Scientist: The target is a PD-(D/E)XK nuclease domain-containing protein from Succinivibrio, possibly just one domain of it: MTSEASPYSREECQKALIKVFSAALNTFGYDDNEAFKSEHYCRDIIYFTLSLSGISAQREVISAKGRADLVVELTDKRYVFEFKLADTKSSEDKLLEEAVEQTKDKRYGEILPIKDLIRFAVVVNSNEKAVTEWKIVDIGL

The starting binder is this nanobody: QVQLVETGGGLVQPGGSLRLSCTASGFTSKRYIGTWYRQAPGKQRELVAVIVGKRNATNYTDSVRGRFTISRDNTKNMVYLQMNSLKPEDTAVYYCNVFNAPSWGQGTQVTVSS

This is the structural model for those sequences.
């Protein structure tokens, strides 16, 4: 099977994207805590890091059901991200659940052209300046 | 609300230099990300350079790395793009932005031609 000729498995690619997000937030999001309290600011740092690396990324992608925070096009796959910003460890689980439910409700990323679609719910902790919780959102039939 | 004015474009020979300036009126940029984009004829607008945070961390698209330098002066609400070693491929309309600006300026034309 030729999947092992690929440098990364599907799970390895997904984890690598999350690590890039955290590295971007840590590297380019350094500021006092007041600046890092904007969810929009965190998304923008991630977006610019991806864009300057030549990765196709778009913010605020509109479809009939809603607006996705970030869409990344890599090869034949569309990665869709919904972000939440936490300022305490104790709020992260609830915020992750909110991102999951919002992603299921809005069904982000169902736009042309049709692609293999992977949806993420992501929590960024403003004090850690990193992604601290995330999960892939499986939308049932 | 926020108005963006790009200046400093012009016609220059390959290997030449230009310095672009961006004024953001109605807003301060000291806590927000400054950017330069460019759009060549028939192409989509592409991000060229970014400057972020109190420490003025910078990053660039690969095609301009080492040749272009983004900077800003928070006392004047100015963002700059120093462009050295210009190539014909750099020919485009250049646009600045700050992330709370709702619209683009008119841009400034850079033409690199022998």
């Amino acid at each position: 099977m030729t999947s092992e000729a690929s440098p990364y498995s599907r799970e390895e690619c997904q984890k690598a994207l999350i690590k890039v997000f955290s590295a971007a937030l840590n590297t380019f999001g350094y500021d006092d805590n007041e600046a890092f309290k904007s969810e929009h600011y965190c998304r923008d740092i991630i977006y610019f890091t991806l864009s300057l690396s030549g990765i196709s990324a778009q913010r605020e992608v509109i479809s009939a059901k809603g607006r996705a925070d970030l869409v990344v096009e890599l090869t034949d796959k569309r990665y869709v991200f919904e972000f939440k910003l936490a300022d305490t460890k104790s709020s992260e689980d609830k915020l992750l659940e909110e991102a999951v439910e919002q992603t299921k409700d809005k069904r982000y990323g169902e736009i042309l052209p049709i692609k293999d679609l992977i949806r993420f719910a992501v929590v960024v902790n403003s004090n850690e300046k990193a992604v601290t919780e995330w999960k892939i959102v499986d939308i049932g039939l | 609300q926020v108005q963006l004015v790009e200046t400093g474009g012009g016609l220059v020979q390959p290997g030449g230099s230009l310095r672009l300036s961006c004024t953001a009126s109605g807003f301060t940029s000291k806590r927000y990300i400054g950017t330069w984009y460019r759009q060549a004829p028939g192409k989509q607008r592409e991000l060229v350079a970014v400057i972020v945070g109190k420490r003025n961390a910078t990053n660039y698209t690969d095609s301009v790395r080492g040749r272009f330098t983004i900077s800003r002066d928070n006392t004047k609400n100015m963002v700059y793009l120093q462009m050295n070693s210009l190539k014909p491929e750099d020919t485009a309309v250049y646009y600045c932005n700050v992330f709370n600006a709702p619209s683009w300026g008119q841009g400034t034309q850079v033409t690199v031609s022998s």

How does it sit?

Colleague: Every structure and binding outcome here is a computational prediction, not measured in any assay. Numbering is sequential along each chain, without an antibody scheme. Binder Ile33, Thr35, Leu47, Val50, Val52, Ala57 and Asn59 cover a largely hydrophobic helical patch formed by target Phe28, Tyr41, Phe48 and Leu52. At a neighboring target loop, binder Arg31 and Lys54 form salt bridges with target Asp32, and binder Arg55 rests on target Tyr30.

Scientist: Take two changes in the binder's CDR2, Arg55 to Ile and Asn59 to Phe. The arginine touches target Tyr30, the asparagine target Phe28 and Leu52. How would that variant fare?

Colleague: Likely far worse than the start, which remains the working design. The model cannot place it reliably, so contacts offer no explanation, and neither change can be singled out.

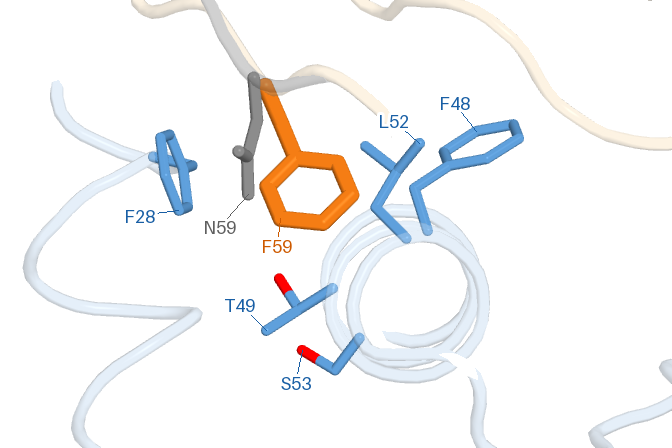
Asn59 to Phe, overlaid on the earlier pose, with the old side chain gray, the new one orange, and target residues including Phe28, Phe48 and Leu52 blue. Each close-up shows one of several predicted models, with close polar atoms joined by dashes; the text counts only contacts that most of the models share.

Scientist: Binder Val52, in CDR2, touches target Phe28. Which way does Val52 to Tyr shift affinity?

Colleague: Upward, by prediction, and this becomes the working design. Tyrosine keeps target Phe28, reaches Ile45 and Thr27, and hydrogen-bonds to the latter. Binder Lys54 and Arg55 gain hydrogen bonds to the target loop, though binder Ala57 leaves Phe28. The larger side chain probably fills space that valine leaves open.

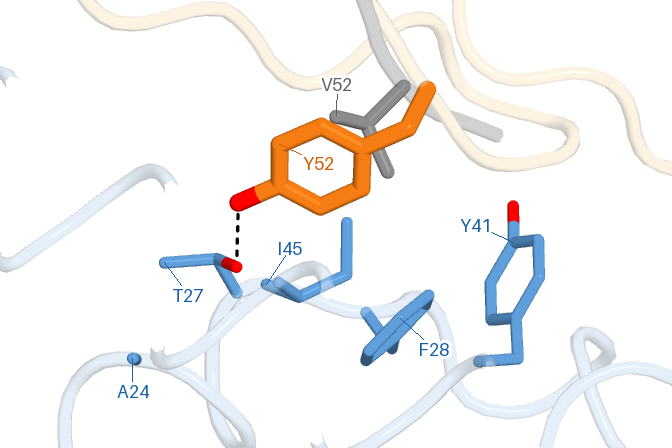
Val52 to Tyr, with target Thr27, Phe28 and Ile45.

Scientist: Binder Lys30, in CDR1, has no lasting contact with the target. Would Lys30 to Gly disrupt binding?

Colleague: No, predicted binding looks undisturbed, and the change is not kept. Glycine makes no stable contact either. Binder Arg55 loses its hydrogen bond to target Tyr30, apparently at little cost.

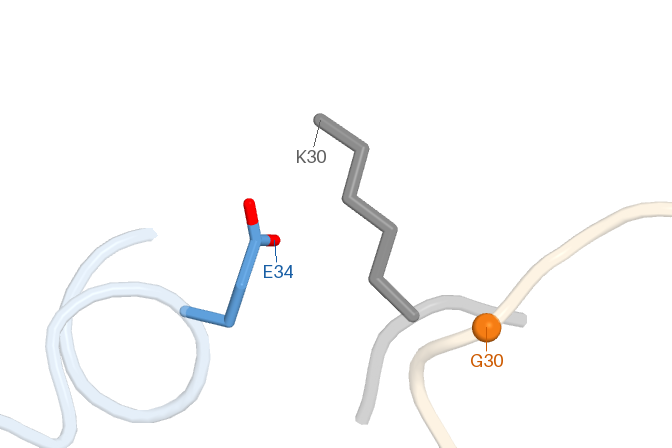
Lys30 to Gly, with target Glu34.

Scientist: Binder Arg31, in CDR1, now lies against target Glu34 and Tyr41, with a backbone hydrogen bond to Tyr41. Is the Arg31 to His variant the better binder?

Colleague: No, it is predicted comparable, so arginine stays. Histidine loses the packing on Tyr41 but retains Glu34 and the backbone bond, which probably needs no particular side chain.

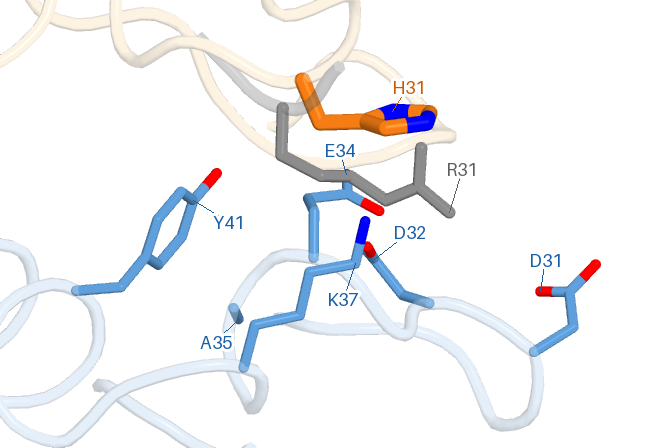
Arg31 to His, with target Asp32, Glu34 and Tyr41.

Scientist: Binder Val50, in CDR2, sits on target Phe48 and Leu52. Would I regret ordering Val50 to Tyr?

Colleague: Probably; predicted binding gets far worse, so valine stays. Tyrosine adds target Phe28, but the binder shifts: its Ile33 loses target Tyr41 and Ile45, and its Leu47 loses target Phe48. The ring seems too bulky for this closely packed spot.

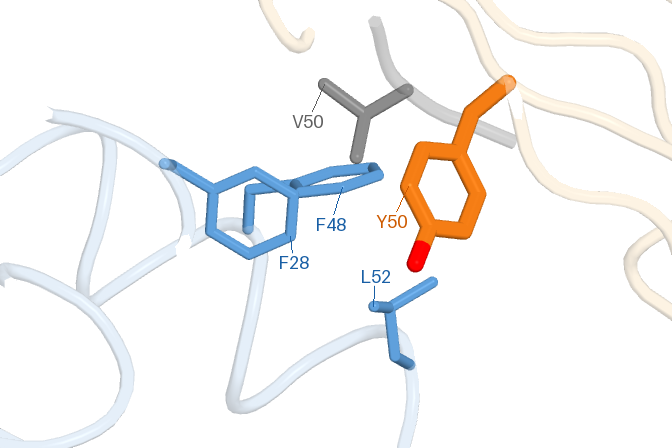
Val50 to Tyr, with target Phe28, Phe48 and Leu52.

Scientist: Binder Asn100, in CDR3, hydrogen-bonds to target Asp44 and Arg59. How would Asn100 to Gly fare?

Colleague: Likely on par with the working design, which stands. Those bonds vanish, as does binder Arg31's packing on target Tyr41. Exposed polar groups can bond to water instead, which may explain why the loss matters so little.

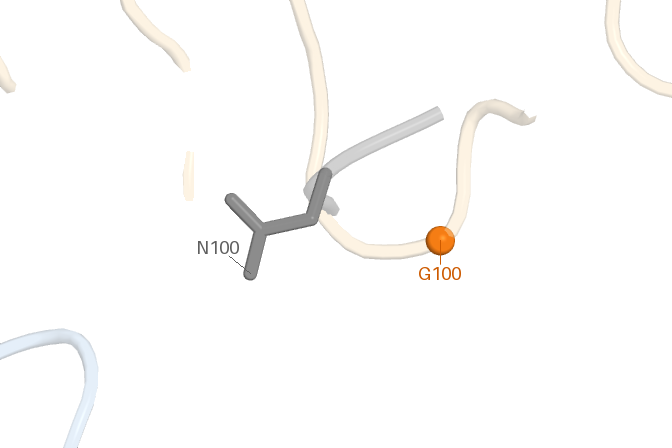
Asn100 to Gly, with the earlier binder overlaid on the new pose and no target residue near enough to draw.

Scientist: Binder Ile33, in CDR1, contacts target Tyr41, Ile45 and Phe48. Where does Ile33 to Tyr move affinity?

Colleague: Predicted affinity rises, and the change joins Tyr52 in the working design. The ring lies against target Tyr41, Asp44 and Phe48, and there is a hydrogen bond to Asp44. Tyrosine plausibly suits a site that is part aromatic and part acidic. Binder Tyr32 gains target Ala35 and Tyr41, and binder framework Tyr37 bonds to target Arg59. Some contacts go, including binder Val50's with target Leu52 and binder Tyr52's bond to target Thr27.

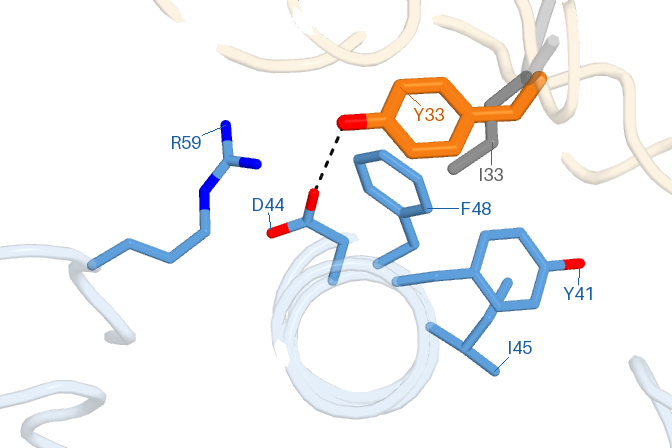
Ile33 to Tyr, with target Tyr41, Asp44, Ile45 and Phe48.

Scientist: With that tyrosine against target Tyr41, Asp44 and Phe48, would Tyr33 to Arg disrupt binding?

Colleague: Yes, severely in the prediction, so tyrosine stays. No dependable pose emerges. Arginine could in principle pair with Asp44, but its charge may be poorly accommodated in the surrounding packing.

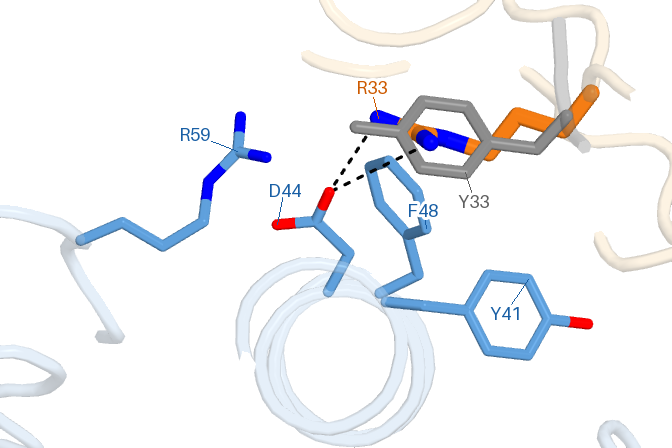
Tyr33 to Arg, with target Tyr41, Asp44, Phe48 and Arg59.

Scientist: Binder Asn59 now touches only target Leu52. Does Asn59 to Met make a better binder?

Colleague: No, it is predicted comparable and is not carried forward. Methionine touches target Phe28 as well as Leu52, and binder Tyr37 picks up target Tyr47. The extra packing brings no evident benefit.

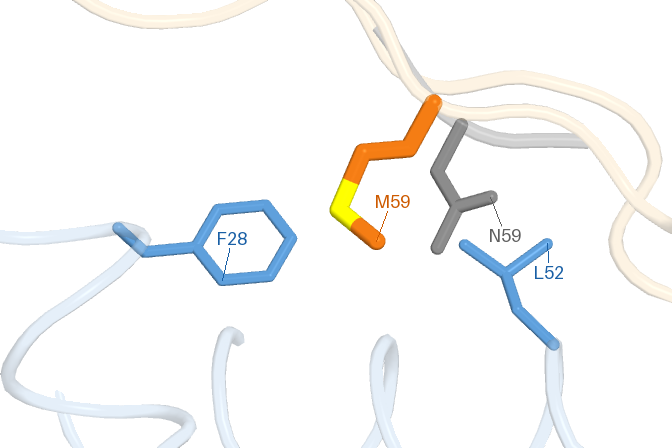
Asn59 to Met, with target Phe28 and Leu52.

Scientist: Binder Lys30 still has no regular partner on the target. Is Lys30 to Arg an order I'd regret?

Colleague: Not really; modelled binding is about the same, and lysine stays. Arginine finds no partner either. Like the glycine result, this suggests the position lies outside the interface.

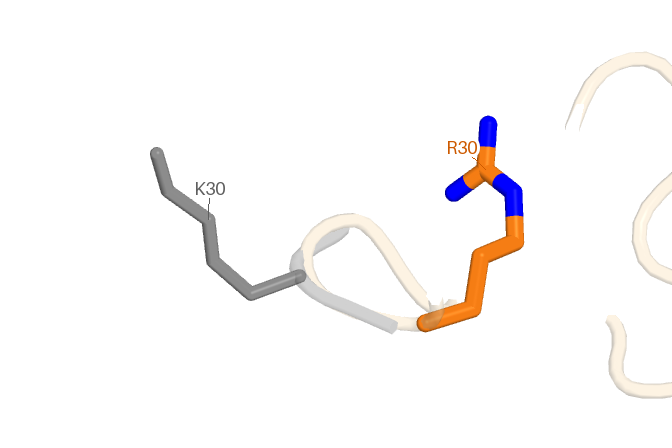
Lys30 to Arg, with the earlier binder overlaid on the new pose and no target residue within drawing range.

Scientist: Binder Lys54, in CDR2, leans on target Asp31. Were the binder to carry Lys54 to Met, how would it do?

Colleague: Likely level with the working design, which keeps lysine. Methionine makes a backbone hydrogen bond to Asp31, so a positive charge seems dispensable here despite the acidic loop.

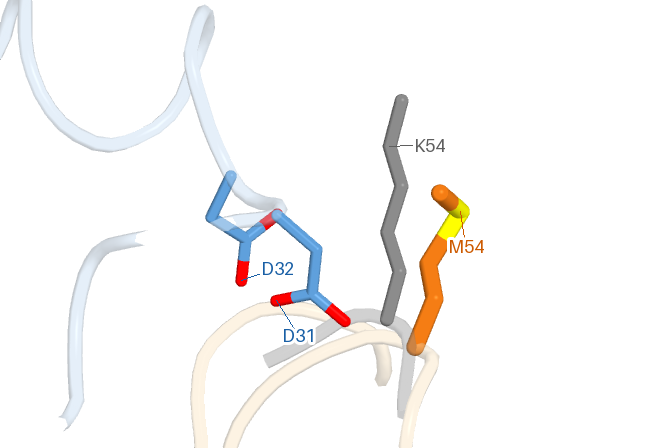
Lys54 to Met, with target Asp31 and Asp32.

Scientist: Binder Tyr32, in CDR1, rests on target Ala35 and Tyr41. In which direction does Tyr32 to His shift affinity?

Colleague: Neither; affinity is expected to be unchanged, and tyrosine stays. Histidine trades that packing for a backbone hydrogen bond to Tyr41, perhaps a roughly even exchange.

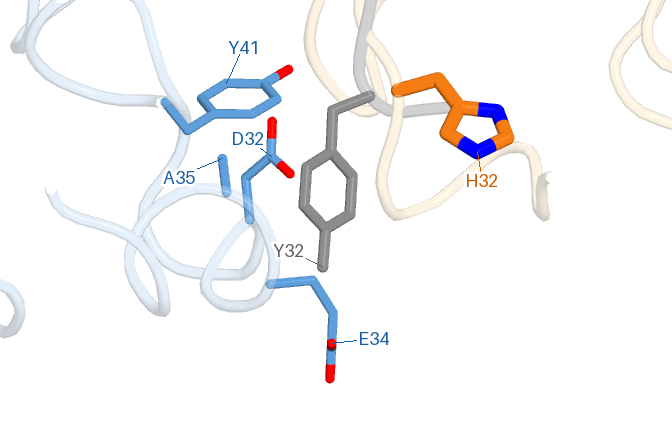
Tyr32 to His, with target Glu34, Ala35 and Tyr41.

Scientist: Binder Tyr33 contacts target Tyr41 and Phe48 and bonds to Asp44. Would Tyr33 to Val disrupt binding?

Colleague: Yes, binding is predicted to weaken, so the change is dropped. Valine still touches both aromatics but loses Asp44, and binder Tyr32 comes off target Tyr41. Binder Lys54 gains target Asp32, which apparently cannot make up for a short side chain with no hydrogen-bonding group.

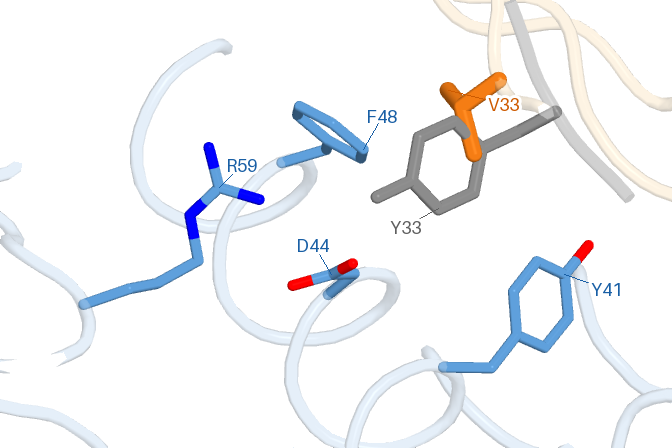
Tyr33 to Val, with target Tyr41, Asp44 and Phe48.

Scientist: Consider Arg31 to Tyr together with Tyr52 to Ile. Binder Arg31 by now has no persistent contact, while binder Tyr52 touches target Phe28 and Ile45. Is this variant the better binder?

Colleague: Yes, it is predicted better, and both changes enter the working design. Ile52 keeps the same partners, Tyr31 only grazes target Asp32, and binder Val50 regains target Leu52. Isoleucine may offer more reach than valine with less bulk than tyrosine, but neither change is tested alone, so the credit cannot be assigned.

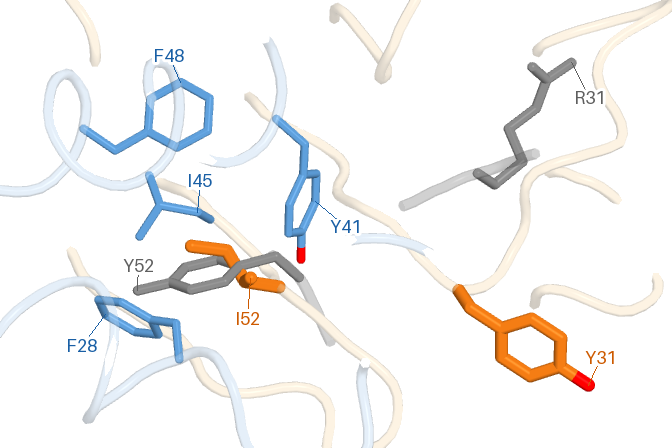
Tyr52 to Ile and Arg31 to Tyr, with target Phe28, Tyr41, Ile45 and Phe48.

Scientist: In CDR2, binder Gly53 brushes target Asp32 and Tyr41, and binder Arg55 lies on target Tyr30. Would I regret ordering Gly53 to Ser with Arg55 to Tyr?

Colleague: Probably; computed binding gets worse, and neither is kept. Serine lightly contacts target Phe28, Tyr30 and Asp32. Tyrosine retains Tyr30 and adds packing and a hydrogen bond with target Asp31. These contacts don't explain the decline. Losing glycine's flexibility or arginine's charge could each contribute.

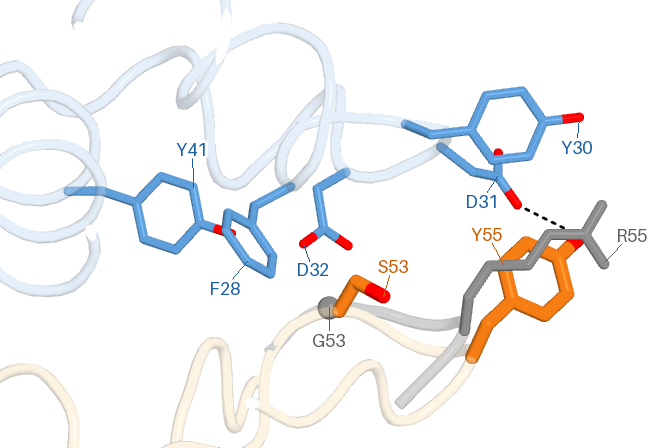
Arg55 to Tyr and Gly53 to Ser, with target Phe28, Tyr30, Asp31 and Asp32.

Scientist: Binder Phe99, in CDR3, sits against target His40 and Tyr41. How would Phe99 to Val fare?

Colleague: Likely worse than the working design, so phenylalanine stays. Valine holds no consistent contact, probably being too short to reach those rings. Elsewhere, binder Ile52 gains target Tyr41, and binder Lys54 loses its packing on target Asp31.

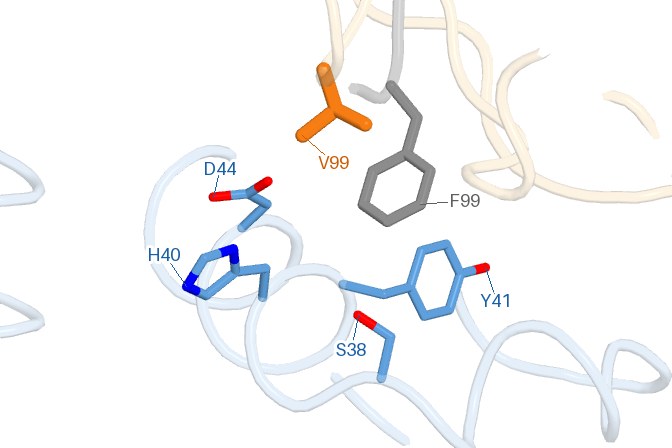
Phe99 to Val, with target Ser38, His40, Tyr41 and Asp44.

Scientist: Which way does affinity go with Tyr33 to Lys, replacing the ring that meets target Tyr41, Asp44 and Phe48?

Colleague: Downward; it is predicted to drop a long way, and tyrosine stays. As with arginine, the model settles on no trustworthy placement. I infer that a positive charge near Asp44 cannot replace tyrosine's fit, and nearby target Arg59 might repel it.

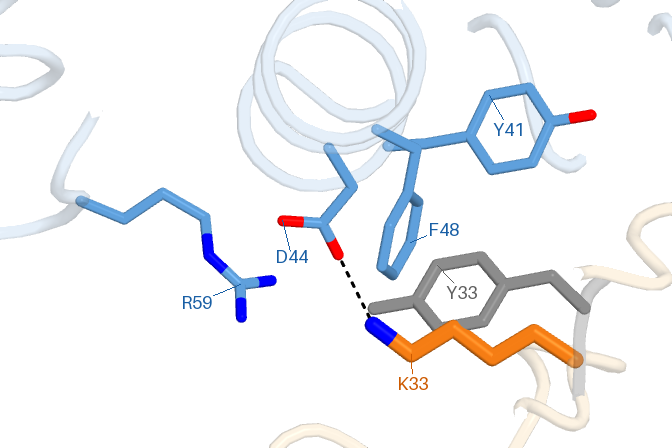
Tyr33 to Lys, with target Tyr41, Asp44, Phe48 and Arg59.

Scientist: Tyr33 to Phe removes just the hydroxyl from the side chain that touches target Tyr41 and Phe48 and bonds to Asp44. Would that disrupt binding?

Colleague: Yes, predicted binding is far worse, so tyrosine remains. Phenylalanine touches Asp44 and Phe48 but loses Tyr41 and the hydrogen bond. Binder Ile52 leaves target Ile45 and binder Lys54 leaves target Asp31, though binder Asn59 and Asn100 gain contacts. A bare ring may shield Asp44 from water without offering it a partner, which could explain why the smaller valine costs less.

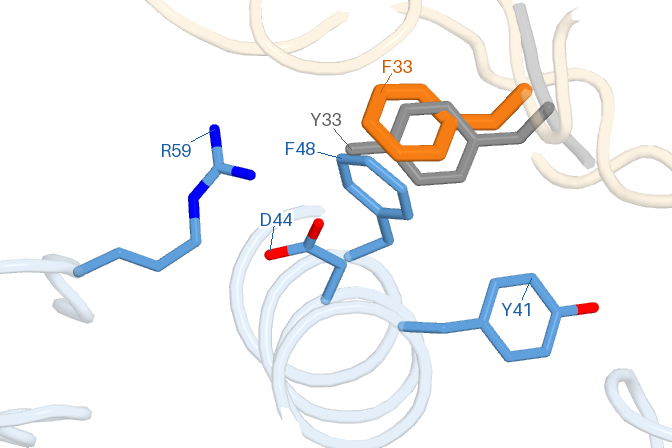
Tyr33 to Phe, with target Tyr41, Asp44 and Phe48.

Scientist: Which design comes out best overall?

Colleague: The one that differs from the start by Arg31 to Tyr, Ile33 to Tyr and Val52 to Ile. Its interface is modelled with confidence, and it is predicted to bind far better than the starting nanobody: QVQLVETGGGLVQPGGSLRLSCTASGFTSKYYYGTWYRQAPGKQRELVAVIIGKRNATNYTDSVRGRFTISRDNTKNMVYLQMNSLKPEDTAVYYCNVFNAPSWGQGTQVTVSS

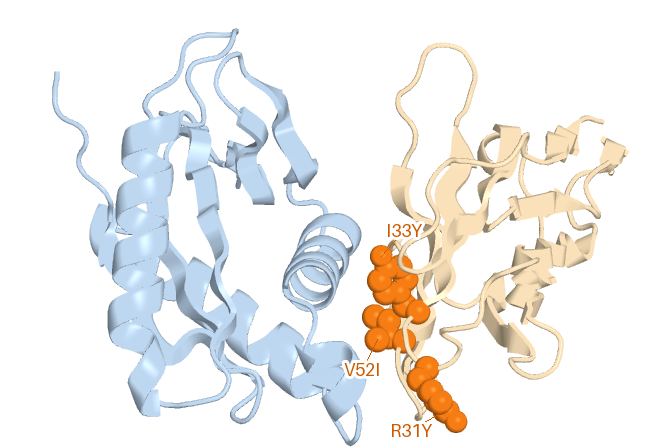
The whole final complex, with the target pale blue, the binder pale orange and the side chains that differ from the start as orange spheres.

Scientist: So what does this target want from a binder?

Colleague: Above all, the predictions favor tyrosine at binder position 33, with its ring against target Tyr41 and Phe48 and its hydroxyl available to Asp44. Around it they favor a small hydrophobic residue at binder 50, over target Phe48 and Leu52; one at binder 52 long enough to span target Phe28 and Ile45; and a large ring at binder 99, against target His40 and Tyr41. Isoleucine's advantage over tyrosine at 52 is seen only alongside binder Tyr31.

The single changes at binder 30, 31, 32, 54, 59 and 100 make little predicted difference, even where contacts come or go. The predictions argue against a positive charge, a short side chain or a ring without the hydroxyl at 33, a bulky ring at 50, and a small residue at 99. Both paired changes that replace binder Arg55 are also disfavored, although that position's own share is unknown.